Mutations in a nanobody against a Death-on-curing family protein

The target is a Death-on-curing family protein from Actinomycetota.

Target sequence: MTRGRTVYVTLDQWIYVAAEVLGADAATIRRTANLNLIDSALHAPAAGFGEQDLYPDLITQAAVLCWHLVNNHGLPDGNKRCAFVATVVFLRRNNVEWIAPGTDDAVTTMVAVAAKQLDITGLAGWIRSHTT

Starting nanobody (VHH), numbered sequentially rather than by an antibody scheme: QVQLVESGGGLVQPRGSLRLSCAASGFTFSKYVMSWYRQAPGKEREMVSTITPIGSGTNYSDSVKGRFTISRDNAKNTVYLHMNSLKPEDTAVYYCNAVNDKDNPWGQGTQVTVSS

This is the structural model for those sequences.
């Protein structure tokens, strides 16, 4: 899935990520996930209005992806972990080097996203601080 | 145990400035996302601003963007809210809160009153 030069995470790629993160096979992920909600989150970064992209900046797109994967509740459990890993995959597929945060930093940040206390702007700033 | 103590509120004229402080104790402050909330009379408590553990990410409600700045000093276990260009609608009790601990109490808050 590509729009302009950005490479987006596909539903099949997300299923692979979720299987690895949760220690399940792809059939189990397909059975337990709300794939419509996941697919909606995967398309959110590429959203546009007319010919104009809503999120032209790559790091903001990563934050949009992460925020929607956390908050769309496509899985009964593990949304934060899967969203975090999918976000790293998105960055790497777009040739952005990721610098792993400390575990406590990542945990509290993802919790704040799930509580809707950290929005896309704040999350983008955090993600940017972990890229080169 | 966990304590959050807000200070720095007061009476100020429109277009004035205040700096609020929130002193934290009883937990490892530097590992937590911190937020400021406010509650005006007759209204529900609303989020004002949030800051990540090292300060790399911040966000603000639309009503305060460009006027308020959140910051933190992890050596002092303190989060700040610098309020500029204050308006009467900013009148509220301001509270800080640590994200991640479901048992974190709210403090007493600090009153900010903006009136001519």
């Amino acid at each position: 899935m590509t729009r302009g030069r950005t490479v987006y995470v596909t539903l099949d790629q997300w299923i692979y990520v979720a299987a690895e993160v949760l220690g399940a096979d792809a059939a189990t992920i397909r059975r337990t996930a709300n794939l419509n909600l996941i697919d909606s989150a995967l398309h959110a970064p590429a959203a546009g209005f007319g010919e104009q992209d809503l999120y032209p900046d790559l790091i903001t797109q990563a934050a949009v992806l992460c925020w929607h994967l956390v908050n769309n509740h496509g899985l009964p459990d593990g949304n934060k972990r899967c969203a975090f890993v999918a976000t790293v995959v998105f960055l790497r597929r777009n040739n952005v080097e990721w610098i792993a945060p400390g575990t406590d930093d990542a945990v509290t940040t993802m919790v704040a996203v799930a509580a809707k206390q950290l929005d896309i702007t704040g999350l983008a700033g955090w993600i940017r601080s972990h890229t080169t | 145990q966990v304590q959050l103590v807000e200070s720095g509120g007061g009476l100020v004229q429109p277009r004035g400035s205040l700096r609020l402080s929130c002193a934290a104790s009883g937990f490892t402050f530097s590992k937590y996302v911190m937020s400021w909330y406010r509650q005006a009379p007759g209204k529900e408590r609303e989020m004002v601003s949030t800051i990540t553990p090292i300060g790399s990410g911040t966000n603000y409600s639309d009503s305060v963007k460009g006027r308020f700045t959140i910051s933190r000093d992890n050596a002092k276990n303190t989060v700040y809210l610098h309020m500029n260009s204050l308006k009467p609608e900013d009148t509220a009790v301001y509270y800080c809160n640590a994200v991640n601990d479901k048992d974190n109490p709210w403090g007493q808050g600090t009153q900010v009153t903006v009136s001519s």

All structures and outcomes described here come from computational predictions of the binding interface, not from measurements.

1. K31Y is predicted to impair binding severely. In the starting design, which is the current lead, K31 in CDR1 lies against target D104 and forms a salt bridge with it. The variant has no reliably modelled binding mode. Tyrosine cannot supply the positive charge, so losing this pairing is a plausible cause.

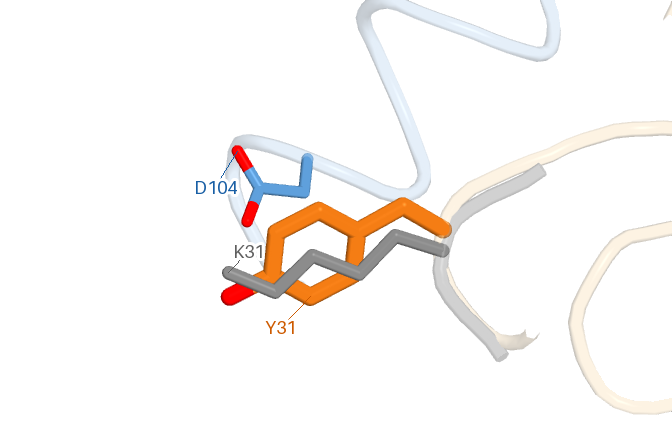
K31Y near target D104, overlaid on the earlier pose, with the old side chain gray, the new one orange and target residues blue. Only one of the repeated predictions is pictured each time, with dashes for its possible hydrogen bonds; some don't hold up in repeat predictions, and the text doesn't count them.

2. S35F is a far poorer predicted binder. The small CDR1 serine only grazes target Q117, and with phenylalanine the placement of the nanobody becomes uncertain. The ring may crowd Q117, which receives hydrogen bonds from binder Y37 and T50.

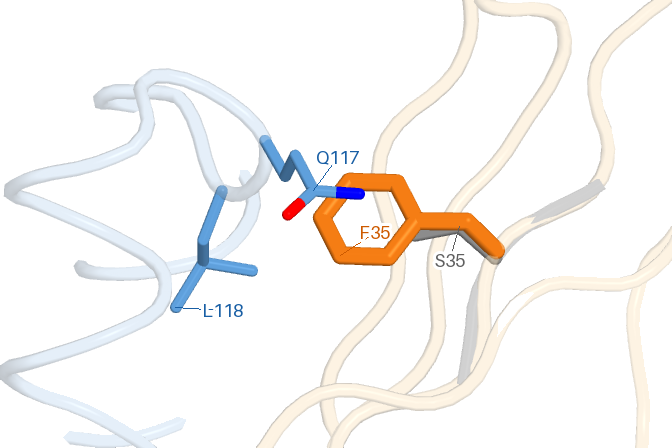
S35F overlaid on the earlier pose, beside target Q117 and L118.

3. K31S+V33I is predicted to diminish binding sharply, with no dependable pose. Serine gives up the salt bridge to target D104. Isoleucine enlarges a CDR1 residue that rests on target T108 and A112 and hydrogen-bonds to T108 through its backbone. Either mutation could be responsible.

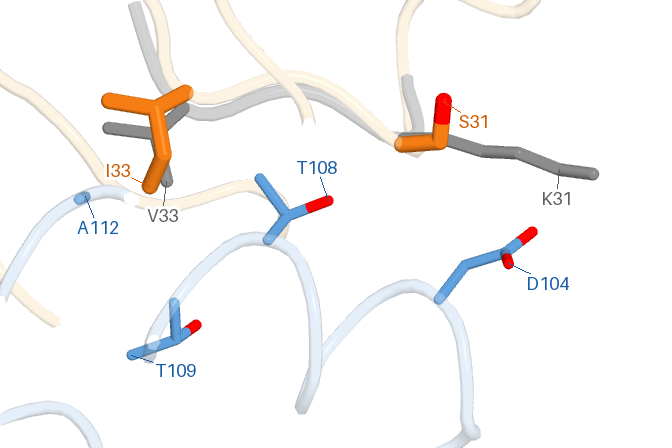
K31S+V33I with target D104, T108, T109 and A112.

4. G57F is a much poorer predicted binder. G57 in CDR2 sits lightly against G122, G125 and W126 on a target helix, and the variant does not settle into a clear pose. The light contact may reflect a close backbone approach with no room for a ring.

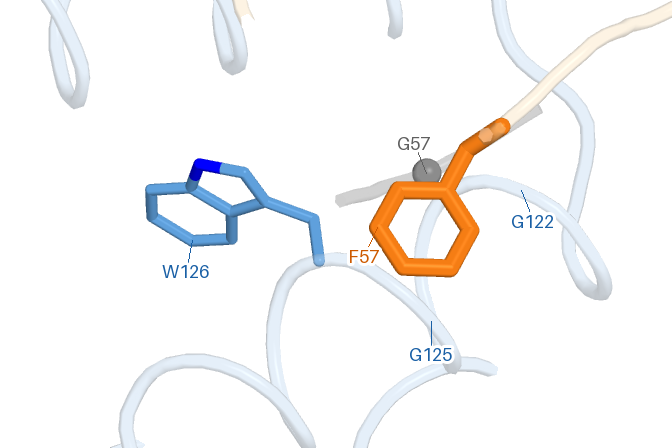
G57F beside target G122, G125 and W126.

5. V33W+N59Y is predicted to impair binding greatly. Tryptophan replaces the compact valine against target T108 and A112. Tyrosine replaces a CDR2 asparagine that hydrogen-bonds to the backbone of target Q117 and D119 and leans on L118 and D119. The complex is no longer modelled with confidence, possibly because of added bulk at either site.

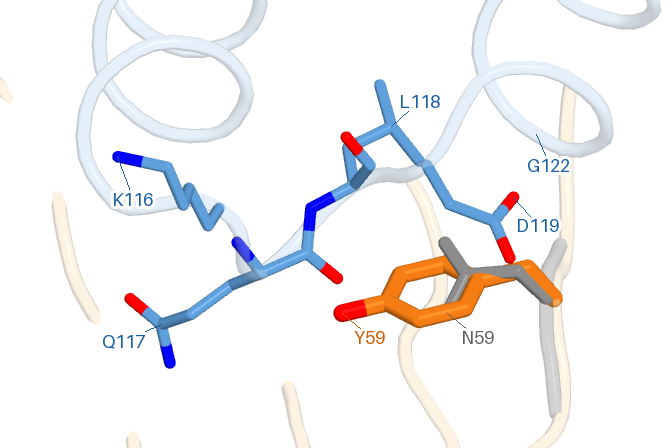
N59Y overlaid on the earlier pose, near target Q117, L118 and D119.

6. G57D also gives a far poorer predicted binder, without a well-defined pose. Aspartate is smaller than phenylalanine, but it still adds a side chain next to target G122, G125 and W126, along with a charge that would be costly to bury.

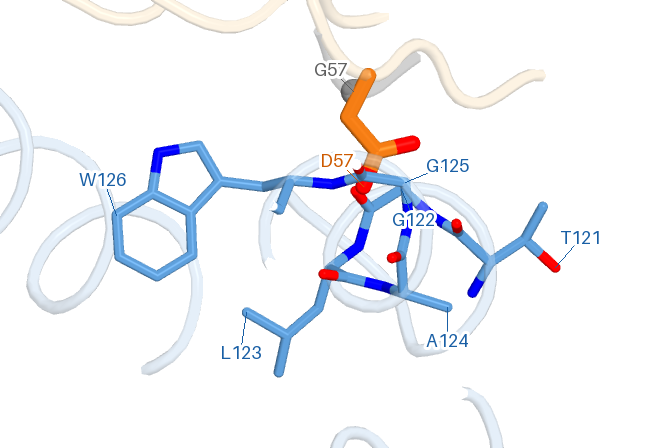
G57D overlaid on the earlier pose, by target G122, G125 and W126.

7. With S35D+S56D, predicted binding diminishes steeply. Binder S35 borders target Q117, while S56 in CDR2 hydrogen-bonds to target S129. Both hydroxyls become negatively charged carboxylates next to uncharged partners. No trustworthy pose emerges, and the two effects cannot be separated.

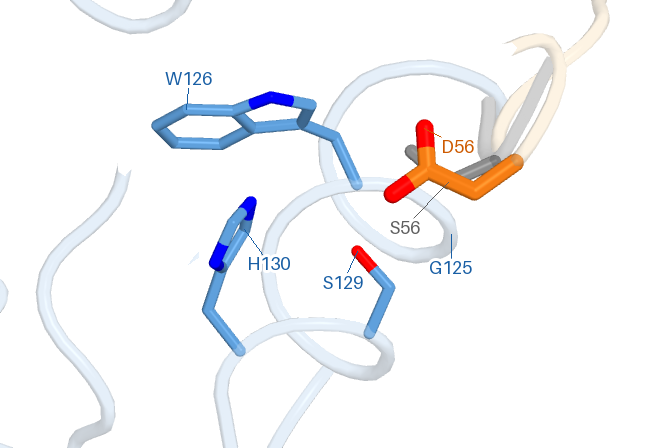
S56D overlaid on the earlier pose, near target W126, S129 and H130.

8. G57A is predicted to impair binding severely. Even a methyl group facing target G122, G125 and W126 leaves the pose unresolved. This suggests a need for glycine itself, either because space is tight or because the loop takes a backbone shape that other residues adopt poorly.

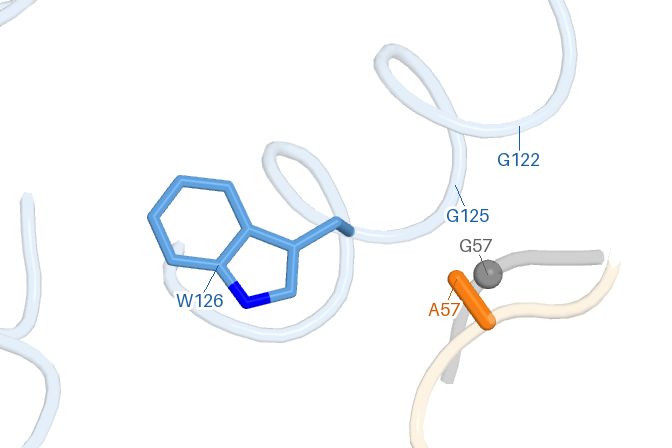
G57A beside target G122, G125 and W126.

9. S56V is a far poorer predicted binder, and its position on the target is uncertain. Valine lacks a hydroxyl to continue the hydrogen bond to target S129, and its branched side chain may also fit badly.

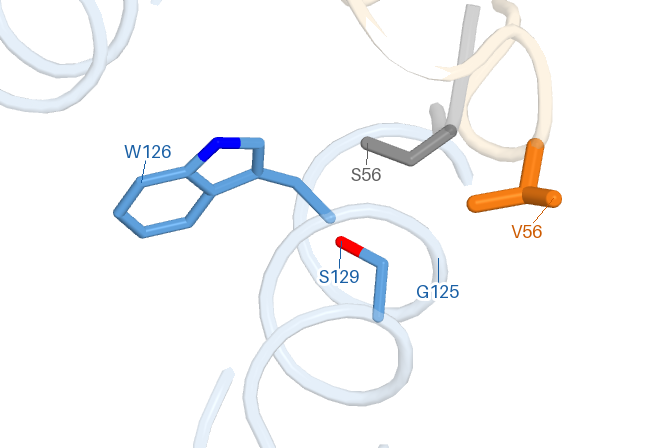
S56V with target G125, W126 and S129.

10. V33I+S56G is predicted to diminish binding greatly, again without a credible pose. It adds bulk against target T108 and A112 and removes the side chain that reaches target S129. Losing that hydrogen bond would fit all the position 56 results, but V33I may contribute too.

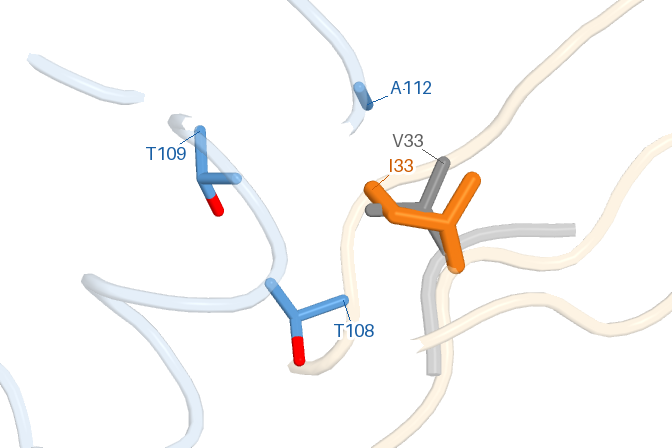
V33I near target T108, T109 and A112.

11. V99T is predicted to improve binding. In CDR3, V99 makes nonpolar contact with target V111 and A112. Threonine trades this for a hydrogen bond to target Q117, while binder Y37 stops packing against Q117. A hydroxyl on a side chain of nearly the same shape appears to suit the nearby glutamine amide. V99T is carried forward in the current lead.

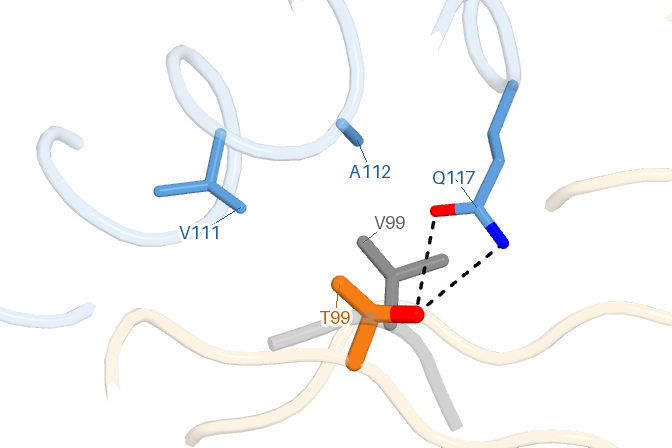
V99T with target V111, A112 and Q117.

12. T99Q is a much poorer predicted binder than the current lead. T99 hydrogen-bonds to target Q117, whereas the glutamine variant has no convincing pose. Polarity alone is evidently not enough: both valine and threonine fit here, so the site probably needs a short side chain.

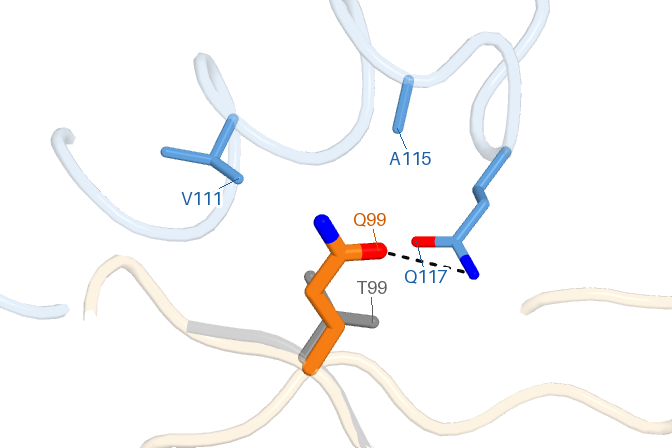
T99Q with target V111, A115 and Q117.

13. G57I is predicted to impair binding heavily. In the current lead, G57 skims target L118 as well as G122, G125 and W126. Isoleucine might seem a good partner for leucine and tryptophan, but no reliable pose results, consistent with a position that tolerates no side chain.

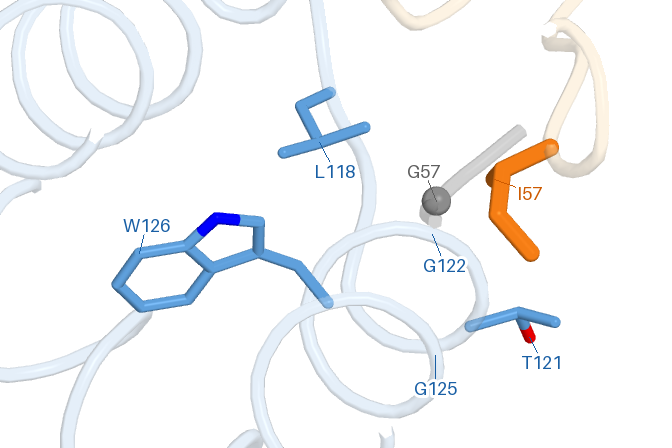
G57I among target L118, G122, G125 and W126.

14. I54A is a better predicted binder. I54 in CDR2 only brushes target D105, and alanine makes no consistent target contact. Binder P53 also loses its contact with target T108. These changes do not explain the gain, although removing a large hydrophobic group beside an acidic residue may help. The current lead becomes I54A+V99T.

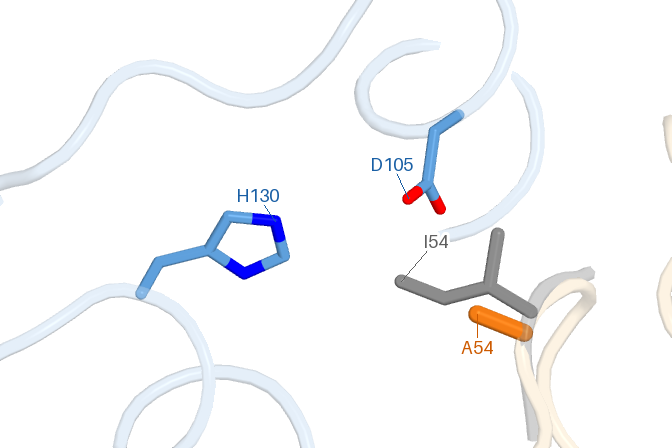
I54A with target D105 and H130.

15. T50N+G57M is predicted to diminish binding sharply, leaving the pose in doubt. T50 in CDR2 hydrogen-bonds to the backbone of target Q117 and lies against Q117 and L118, an arrangement asparagine may not reproduce. The earlier position 57 results suggest that methionine alone could account for the loss, so T50N cannot be judged separately.

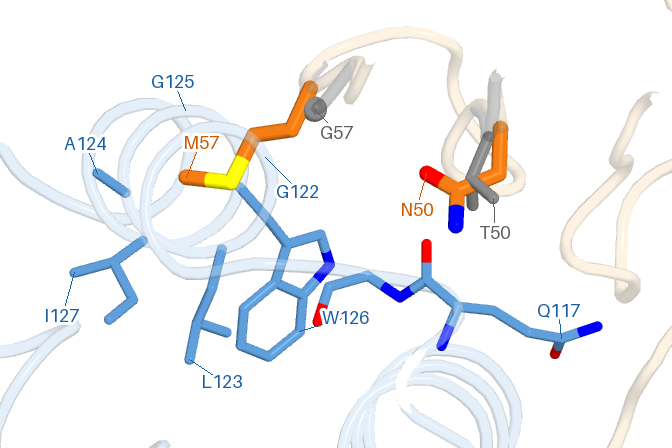
T50N+G57M overlaid on the earlier pose, near target Q117, L118, G122 and W126.

16. G57F+T58I is a far poorer predicted binder. T58 in CDR2 makes only glancing contact with target T121 and G122. Changing it to isoleucine does not restore a dependable pose when phenylalanine occupies position 57, and the variant says little about T58I alone.

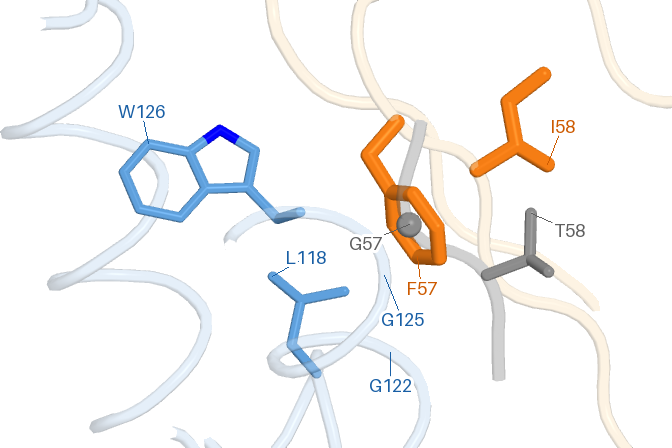
G57F+T58I with target L118, G122, G125 and W126.

17. N59S+D101Y is predicted to boost binding. Binder N59 hydrogen-bonds to the backbone of target Q117 and D119 and contacts L118. The shorter serine concentrates on D119, resting against it and bonding to both its backbone and its side chain. In CDR3, D101 touches target V107. Tyrosine keeps that contact, lies against and hydrogen-bonds to target D104, and forms a backbone hydrogen bond to target T108. It also removes a negative charge near D104.

Elsewhere, binder M47 gains contact with target Q117, and binder T58 forms a backbone-to-backbone hydrogen bond with target G122. Binder K31 loses its packing and salt bridge with D104 and its backbone bond to T108, so Y101 seems to take over its role. Neither mutation is tested alone, and both join the current lead.

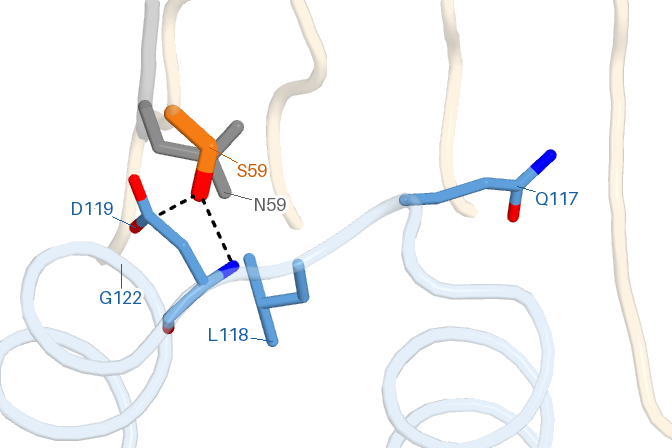
N59S with target Q117, L118, D119 and G122.

18. N100S is a poorer predicted binder. N100 in CDR3 rests against target T108, while serine hydrogen-bonds to T108 and touches target V111. Binder K31 regains its packing and salt bridge with D104, and V33 its backbone bond to T108. However, binder T58, N97 and Y101 lose their hydrogen bonds to target G122, Q117 and D104, respectively. These losses apparently outweigh the gains, and N100 stays.

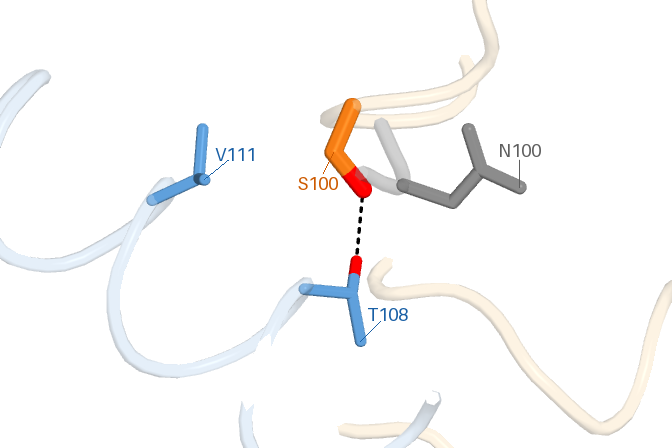
N100S with target T108 and V111.

The best design overall is I54A+N59S+V99T+D101Y. It is a far better predicted binder than the starting nanobody, and its interface is modelled with confidence.

Final sequence: QVQLVESGGGLVQPRGSLRLSCAASGFTFSKYVMSWYRQAPGKEREMVSTITPAGSGTSYSDSVKGRFTISRDNAKNTVYLHMNSLKPEDTAVYYCNATNYKDNPWGQGTQVTVSS

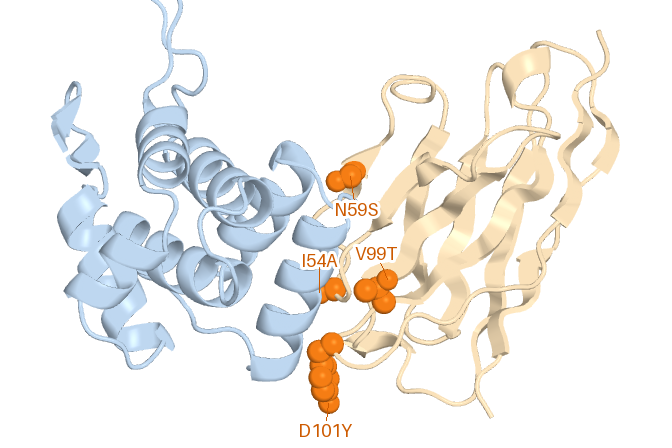
The final complex, with the target pale blue, the binder pale orange and side chains that differ from the start as orange spheres.

The predictions favor a binder that surrounds the target's Q117–D119 loop with polar groups. Target Q117 takes hydrogen bonds from binder Y37, T50, N97 and T99, with M47 alongside, and position 99 does best with a short, hydroxyl-bearing side chain. Binder S59 engages target D119.

On the target helix running from D104 to A112, the predictions favor compact V33 against T108 and A112, and asparagine over serine at position 100. Target D104 appears to need a partner, either K31 or, in the best design, Y101, whose ring also covers V107. Along the other helix and its adjoining loop, binder T52 meets L118 and W126, the S56 hydroxyl reaches S129, and the T58 backbone pairs with G122. At position 54, alanine is preferred to isoleucine.

The predictions argue against any side chain at position 57, a ring at 35, glutamine at 99, and losing the hydroxyl at 56 or the lysine at 31 while D104 has no other partner. Larger residues at 33 also fare badly, though they appear only alongside other mutations. Overall, the models favor small side chains where the chains approach closely, and well-placed hydrogen bonds over added bulk.